# Side-chain requirements of a minibinder against an Alicyclobacillus DUF6385 protein

The target was a DUF6385 domain-containing protein from Alicyclobacillus, or possibly one domain of it: MTRPKIRARRSALIFLEQRYTVLATDEFVPLPLEDISHAVQYVYLIHNTGDADAQVFVQVGTDHESLADDLEGILTIRSNQTTVVTPLRFSKFVRLLYRCADPEKTTKLRIVFQAQILR

The starting design was an 85-residue minibinder: DYVTFTIEIEDPAEQAAAYAKAYKEIEANGETLKDFVKRLLKRYAKENGLDDAYELIDYLDVFSETTLYNLAYELEKDFEEEENQ

The two are predicted to dock like this:
Amino acid sequence: MTRPKIRARRSALIFLEQRYTVLATDEFVPLPLEDISHAVQYVYLIHNTGDADAQVFVQVGTDHESLADDLEGILTIRSNQTTVVTPLRFSKFVRLLYRCADPEKTTKLRIVFQAQILR
Amino acid sequence: DYVTFTIEIEDPAEQAAAYAKAYKEIEANGETLKDFVKRLLKRYAKENGLDDAYELIDYLDVFSETTLYNLAYELEKDFEEEENQ
Repeated sequence: MTRPKIRARRSALIFLEQRYTVLATDEFVPLPLEDISHAVQYVYLIHNTGDADAQVFVQVGTDHESLADDLEGILTIRSNQTTVVTPLRFSKFVRLLYRCADPEKTTKLRIVFQAQILR
Repeated sequence: DYVTFTIEIEDPAEQAAAYAKAYKEIEANGETLKDFVKRLLKRYAKENGLDDAYELIDYLDVFSETTLYNLAYELEKDFEEEENQ
């Protein structure tokens, strides 16, 4: 025995961030679907770093084929505004969709998915 | 007491292409996505002398499929950048 292993239990909690930098155009584009089965808490933080308004909404569901729009509906995020979105409905899967509100413009978003995950 | 993971994704189109490539490699090797990410983490830990990376293997069971692909993408991007130096 070289050294005793003292762990009966590892740290059970992970803070996960997934940071996306995206260009918002005139059509809604989904971020990849997230399985939140192991998340005790999660949010989307969206910062509009561009010059035009952005629109976002959240979908929740049981799988890729069974997604419904969250009750908050479409939210507008103005230039230089940061907003926090957490879906009102409880479900296993979640994704954020984003676009530029003006079909003749684009804008840039930094979107952060943050989750506290229990192992 | 938190273990923190931060993953940066900058180009969704490049990321989608990387996911498709990873999927083909996983299928060709007859492995799972978790096995693929585990192999990449072991390589990363070995090449960088990072024992902390081995600890991440224990957390893979609770990561979403999206997170596993994002992690694979970041690891493969890191390997490619090192090979080009």

The site centred on the target strand from L13 to V22, which paired with the binder's first strand through backbone hydrogen bonds. The binder's third and fourth helices and their connecting loop met side chains of that strand, the target loop around P32 to H38, and target I117 and R119.

All structures and binding outcomes described here were computed rather than measured. Each round applied one or more swaps to the best design so far, termed the parent.

## 1. E10P

With E10P, the binder was predicted to grip the target less well. Binder E10 lay in a loop just past the first strand and only grazed target T21. The variant could not be placed reliably, but proline restricts the backbone and may have distorted the adjoining strand. The swap was discarded.

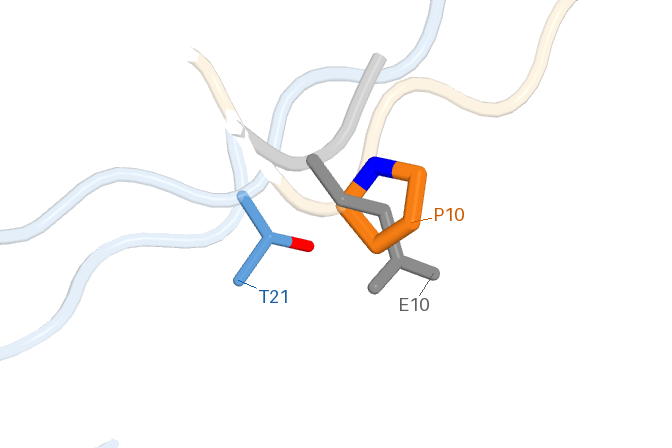
E10P beside target T21, with the old side chain in gray, the new one in orange and target residues in blue. Only one of the repeated predictions is pictured each time, with dashes for its possible hydrogen bonds; a bond that most other predictions lack is treated as absent in the text.

## 2. T4L and P12M

Given T4L and P12M, the variant was expected to surpass the parent in binding. On the binder's strand, leucine rested against target F15, which threonine had scarcely reached. In the first helix, methionine kept proline's contact with target V22 and added Y20 and P32. Both plausibly buried more nonpolar surface, although their contributions were not separated. This variant became the parent.

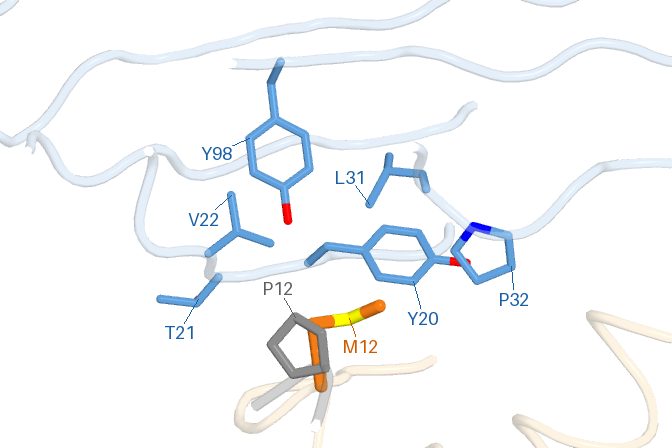
P12M among target residues including Y20, V22 and P32.

## 3. L41D, Y59L and T66V

In the model, L41D, Y59L and T66V appeared to leave the binder worse at binding. Binder Y59, in the third helix, had lain against target I14 and R119, and binder T66, in the fourth, against target P32 and E34. Both had also hydrogen-bonded to the target backbone, and both replacements lacked a hydroxyl. L41D put a charge in the second helix, near target I6. With no dependable structure, the cause remained unassigned, and the parent stood.

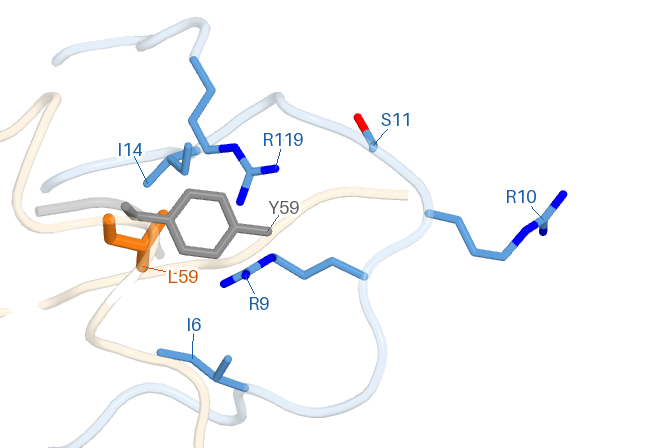
Y59L with target residues including R9, S11, I14 and R119.

## 4. E8Q, S64A and E82I

Computationally, the binder carrying E8Q, S64A and E82I bound far less favorably than the parent. Glutamine removed the charge with which binder E8 had paired with target R19 and R110. Alanine removed the hydroxyl of binder S64, a loop residue hydrogen-bonded to target E34. Binder E82 had no lasting contact, so the other swaps seemed likelier causes, though the bound arrangement was uncertain. None was kept.

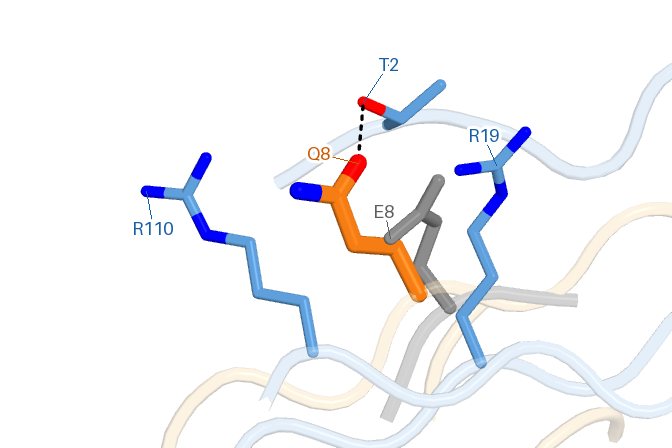
E8Q with target T2, R19 and R110.

## 5. D58E

Introduced into the binder, D58E left the predicted affinity about the same. This third-helix position hydrogen-bonded to target R119 through its backbone before and after, so a longer acidic side chain probably mattered little. The parent was retained.

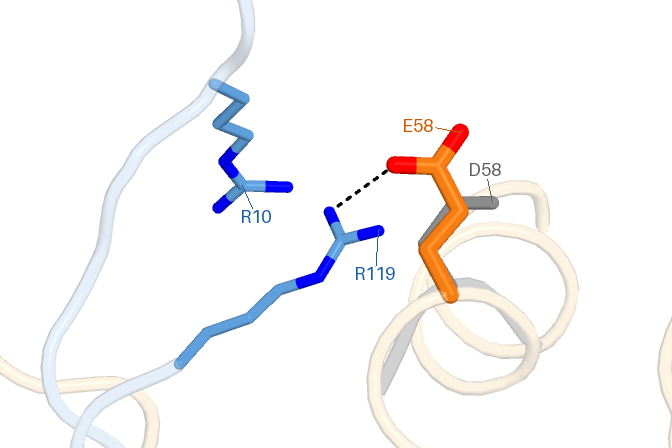
D58E with target R10 and R119.

## 6. Y2T, L56A and S64R

Modelled engagement of the target by the Y2T, L56A and S64R variant waned sharply. Binder Y2 had covered target L13 and F15, and binder L56 had brushed target I6 and A8; both became smaller. Arginine may have been too bulky for the place of binder S64 beside target E34 and D35, despite its complementary charge. No reliable complex emerged to distinguish these effects, and all were dropped.

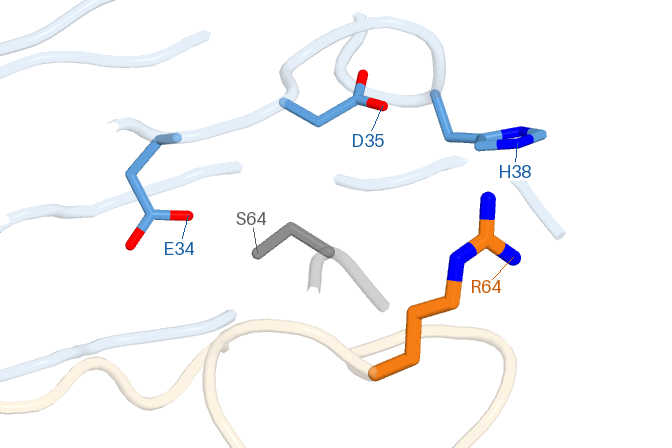
S64R with target E34, D35 and H38, the variant superposed on the parent's pose.

## 7. L50D

With L50D, the binder was predicted to hold the target about as well as before. Neither residue at this binder loop position made sustained contact with the target, which may explain the tolerance of a new charge. The swap was not adopted.

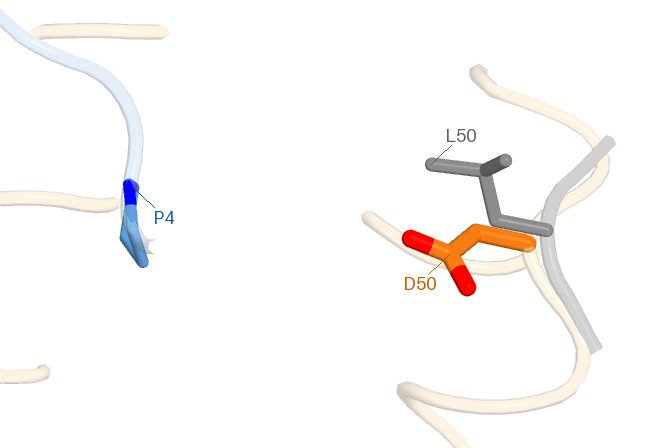
L50D with target P4.

## 8. D52E and F63Y

Given D52E and F63Y, the variant was expected to fall far short of the parent in binding. Binder D52, in the third helix, had contacted target A8, while binder F63, in the following loop, had rested on target I14. Both side chains grew, and either could have disturbed the fit. The variant had no well-defined placement and was set aside.

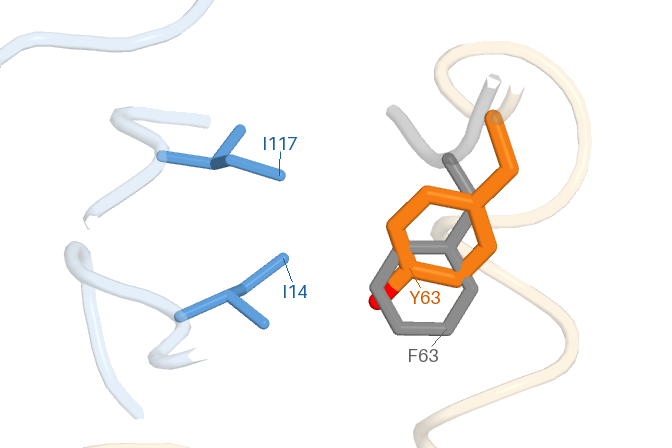
F63Y with target I14 and I117.

## 9. R43K

In the model, R43K appeared to leave the binder no better or worse at binding. The swap conserved a positive charge in the second helix, where neither residue steadily engaged the target. The parent stayed unchanged.

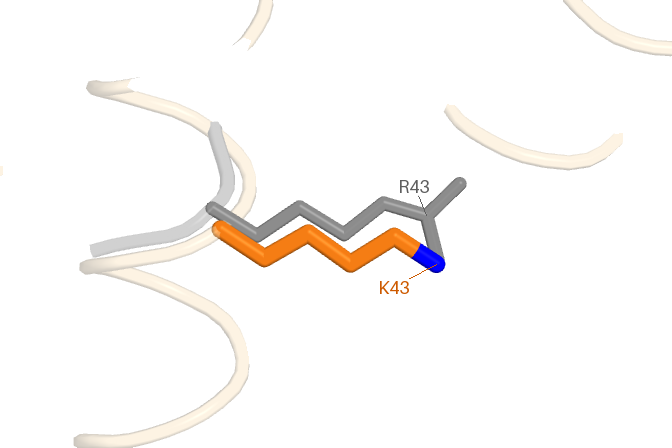
R43K, with no target residue near enough to be drawn.

## 10. F63Y

Computationally, the binder carrying F63Y alone bound much less favorably than the parent. This swap was therefore sufficient for a loss like that in round 8. Phenylalanine had lain against target I14, and an added hydroxyl may have been crowded or left without a polar partner there. No trustworthy structure was available to confirm this, and phenylalanine was kept.

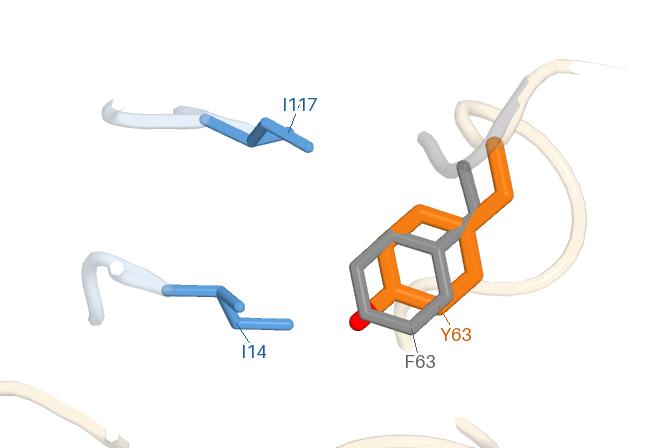
The single swap F63Y beside target I14 and I117.

## 11. L4I, L56V and N70H

Introduced together, L4I, L56V and N70H severely compromised the predicted affinity. Binder N70, in the fourth helix, had hydrogen-bonded to target Q18 and Y20, a geometry that histidine might not reproduce. The other swaps reshaped binder L4, against target F15, and shortened the more peripheral binder L56. The binding mode was unresolved, no swap could be singled out, and the parent stood.

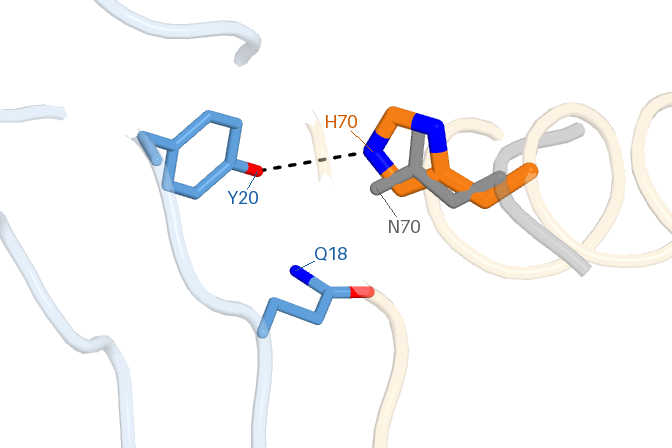
N70H with target Q18 and Y20.

## 12. E74S

Predicted engagement of the target by the E74S variant intensified. Binder E74, in the fourth helix, had only skimmed target K5, and serine made no persistent contact, so the contacts did not explain the gain. The variant became the parent, carrying T4L, P12M and E74S.

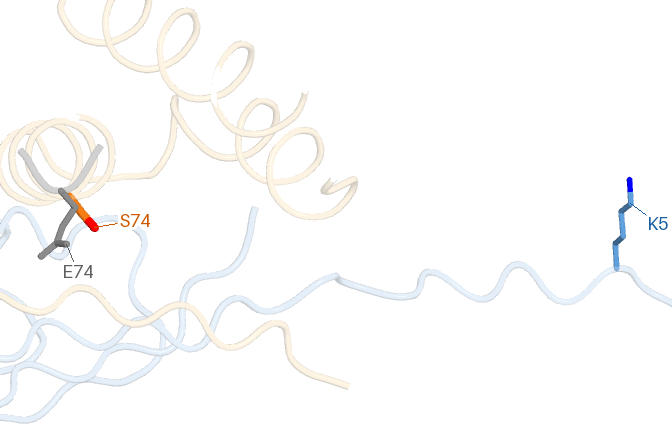
E74S with target K5.

## 13. I7W

With I7W, the binder was predicted to grip the target far worse. Binder I7 sat within the paired strand, making backbone hydrogen bonds with target E17 and R19 and lying against Q18. Tryptophan's bulk may have disrupted that pairing, although the variant could not be positioned with confidence. Isoleucine was retained.

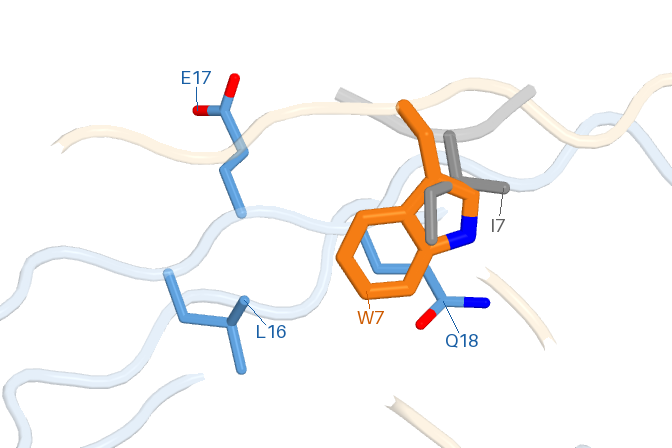
I7W with target L16, E17 and Q18.

## 14. Q15F, Y59L and F63L

Given Q15F, Y59L and F63L, the variant was expected to fall short of the parent in binding. Binder L59 preserved tyrosine's contacts with target I14 and R119, but binder L63 lost target I14 and hardly reached I117. The new phenylalanine in the first helix only grazed target P32. Elsewhere, binder T6 lost contact with target R19, and binder M12 with target P32. Looser packing overall was a plausible cause, and the swaps were discarded.

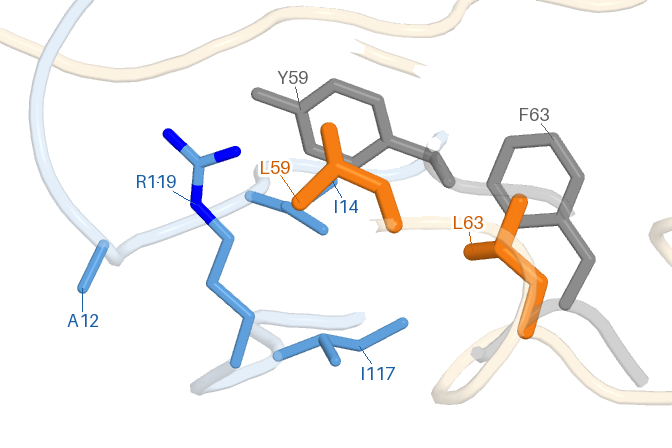
Y59L and F63L with target A12, I14, I117 and R119.

## 15. E55I and D58E

In the model, E55I and D58E appeared to leave binding about where it was. In the third helix, binder I55 gained a contact with target A8, while binder E58 kept the backbone hydrogen bond to target R119. Binder V3 also met target I14. These additions brought no evident benefit, and the parent remained.

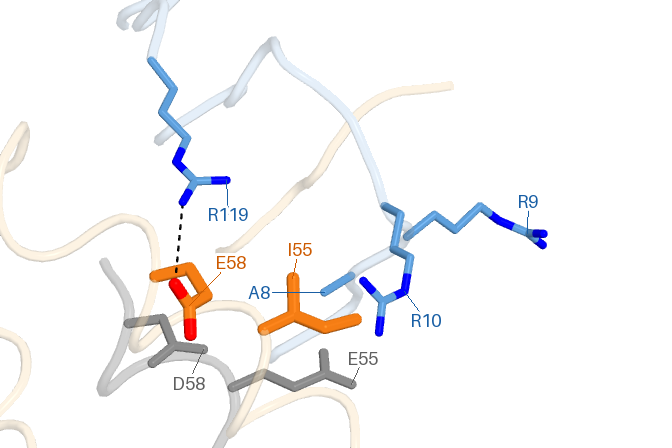
E55I and D58E with target A8, R9, R10 and R119.

## 16. F5H, E8D and I9T

Computationally, the binder carrying F5H, E8D and I9T compared very unfavorably with the parent. On the binder's strand, F5 had contacted target L16 and I9 had contacted target Y20; both became more polar. Aspartate shortened the side chain that had formed a salt bridge with target R110. Any of these could have contributed, but no credible complex was obtained. None was carried forward.

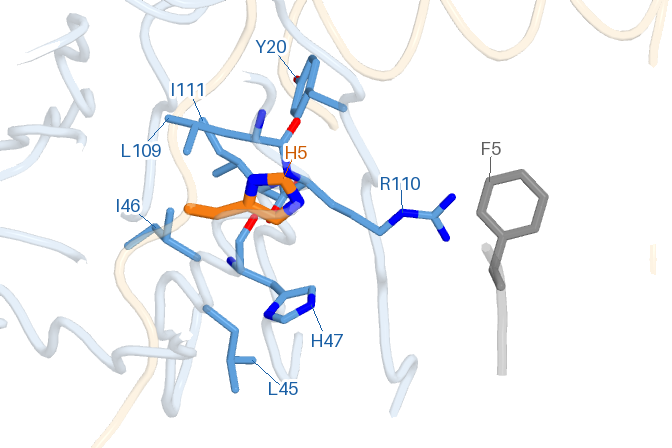
F5H, with the variant superposed on the parent's pose, among target residues including Y20, L45, H47 and R110.

## 17. F5L, E55I and D58E

Introduced together, F5L, E55I and D58E greatly improved the predicted affinity. Round 15 had tested the latter two on the same parent with little effect, which pointed to F5L, at least in their company. Binder L5 kept phenylalanine's backbone bonds to target F15 and E17 and its contact with L16. Binder E58 still bonded to target R119, and binder I55 had no steady contact.

Binder V3 again met target I14, while target R119 gained a salt bridge from binder D61 and packing from binder V62. The smaller leucine may have let the binder settle more closely, although its own contacts did not show why. All three swaps were kept.

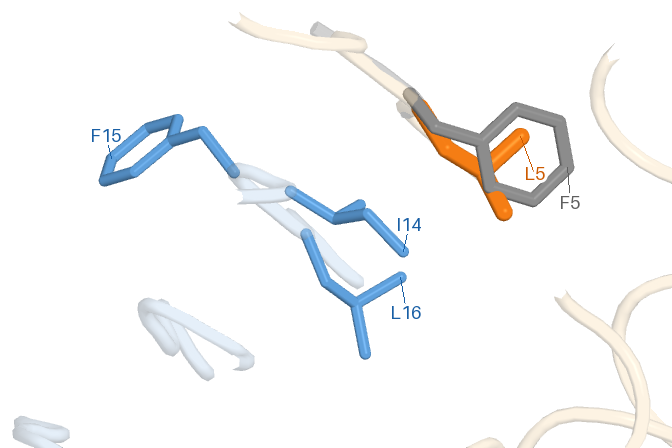
F5L with target I14, F15 and L16.

## The final design and the target's preferences

The best design came from round 17. It carried T4L, F5L, P12M, E55I, D58E and E74S, and was predicted to bind far better than the start, with a confidently modelled interface.

Its sequence was: DYVLLTIEIEDMAEQAAAYAKAYKEIEANGETLKDFVKRLLKRYAKENGLDDAYILIEYLDVFSETTLYNLAYSLEKDFEEEENQ

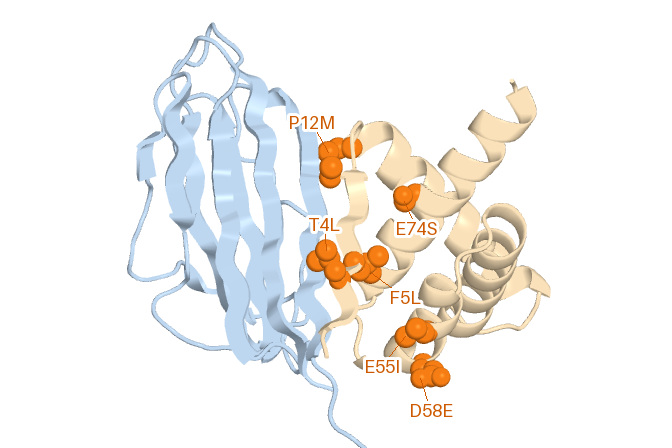
The final complex, with the target in pale blue, the binder in pale orange and side chains that differ from the start as orange spheres.

The predictions favored a binder strand paired through positions 3, 5, 7 and 9 with target L13 to T21. Those positions carried medium-sized aliphatic side chains, with leucine preferred to phenylalanine at 5. Leucine at binder position 4 and methionine at 12 were jointly favored for covering target F15, Y20, V22 and P32. Further along the binder, Y59, V62 and F63 together covered target I14, I117 and R119, with phenylalanine the best residue tried at 63.

The favored design also kept a set of polar partners: binder E8 for target R19 and R110, binder D61 for target R119, binder S64 and T66 for the target loop around E34, and binder T67 and N70 for the patch at target Q18 and Y20. None of these was tested alone. Serine was preferred at binder position 74, for no visible reason.

The predictions argued most directly against tryptophan at binder position 7 and tyrosine at 63, and less strongly against proline at 10. With less certainty, because the swaps came in groups, they also disfavored making the strand's nonpolar positions polar or replacing binder E8, S64, T66 and N70.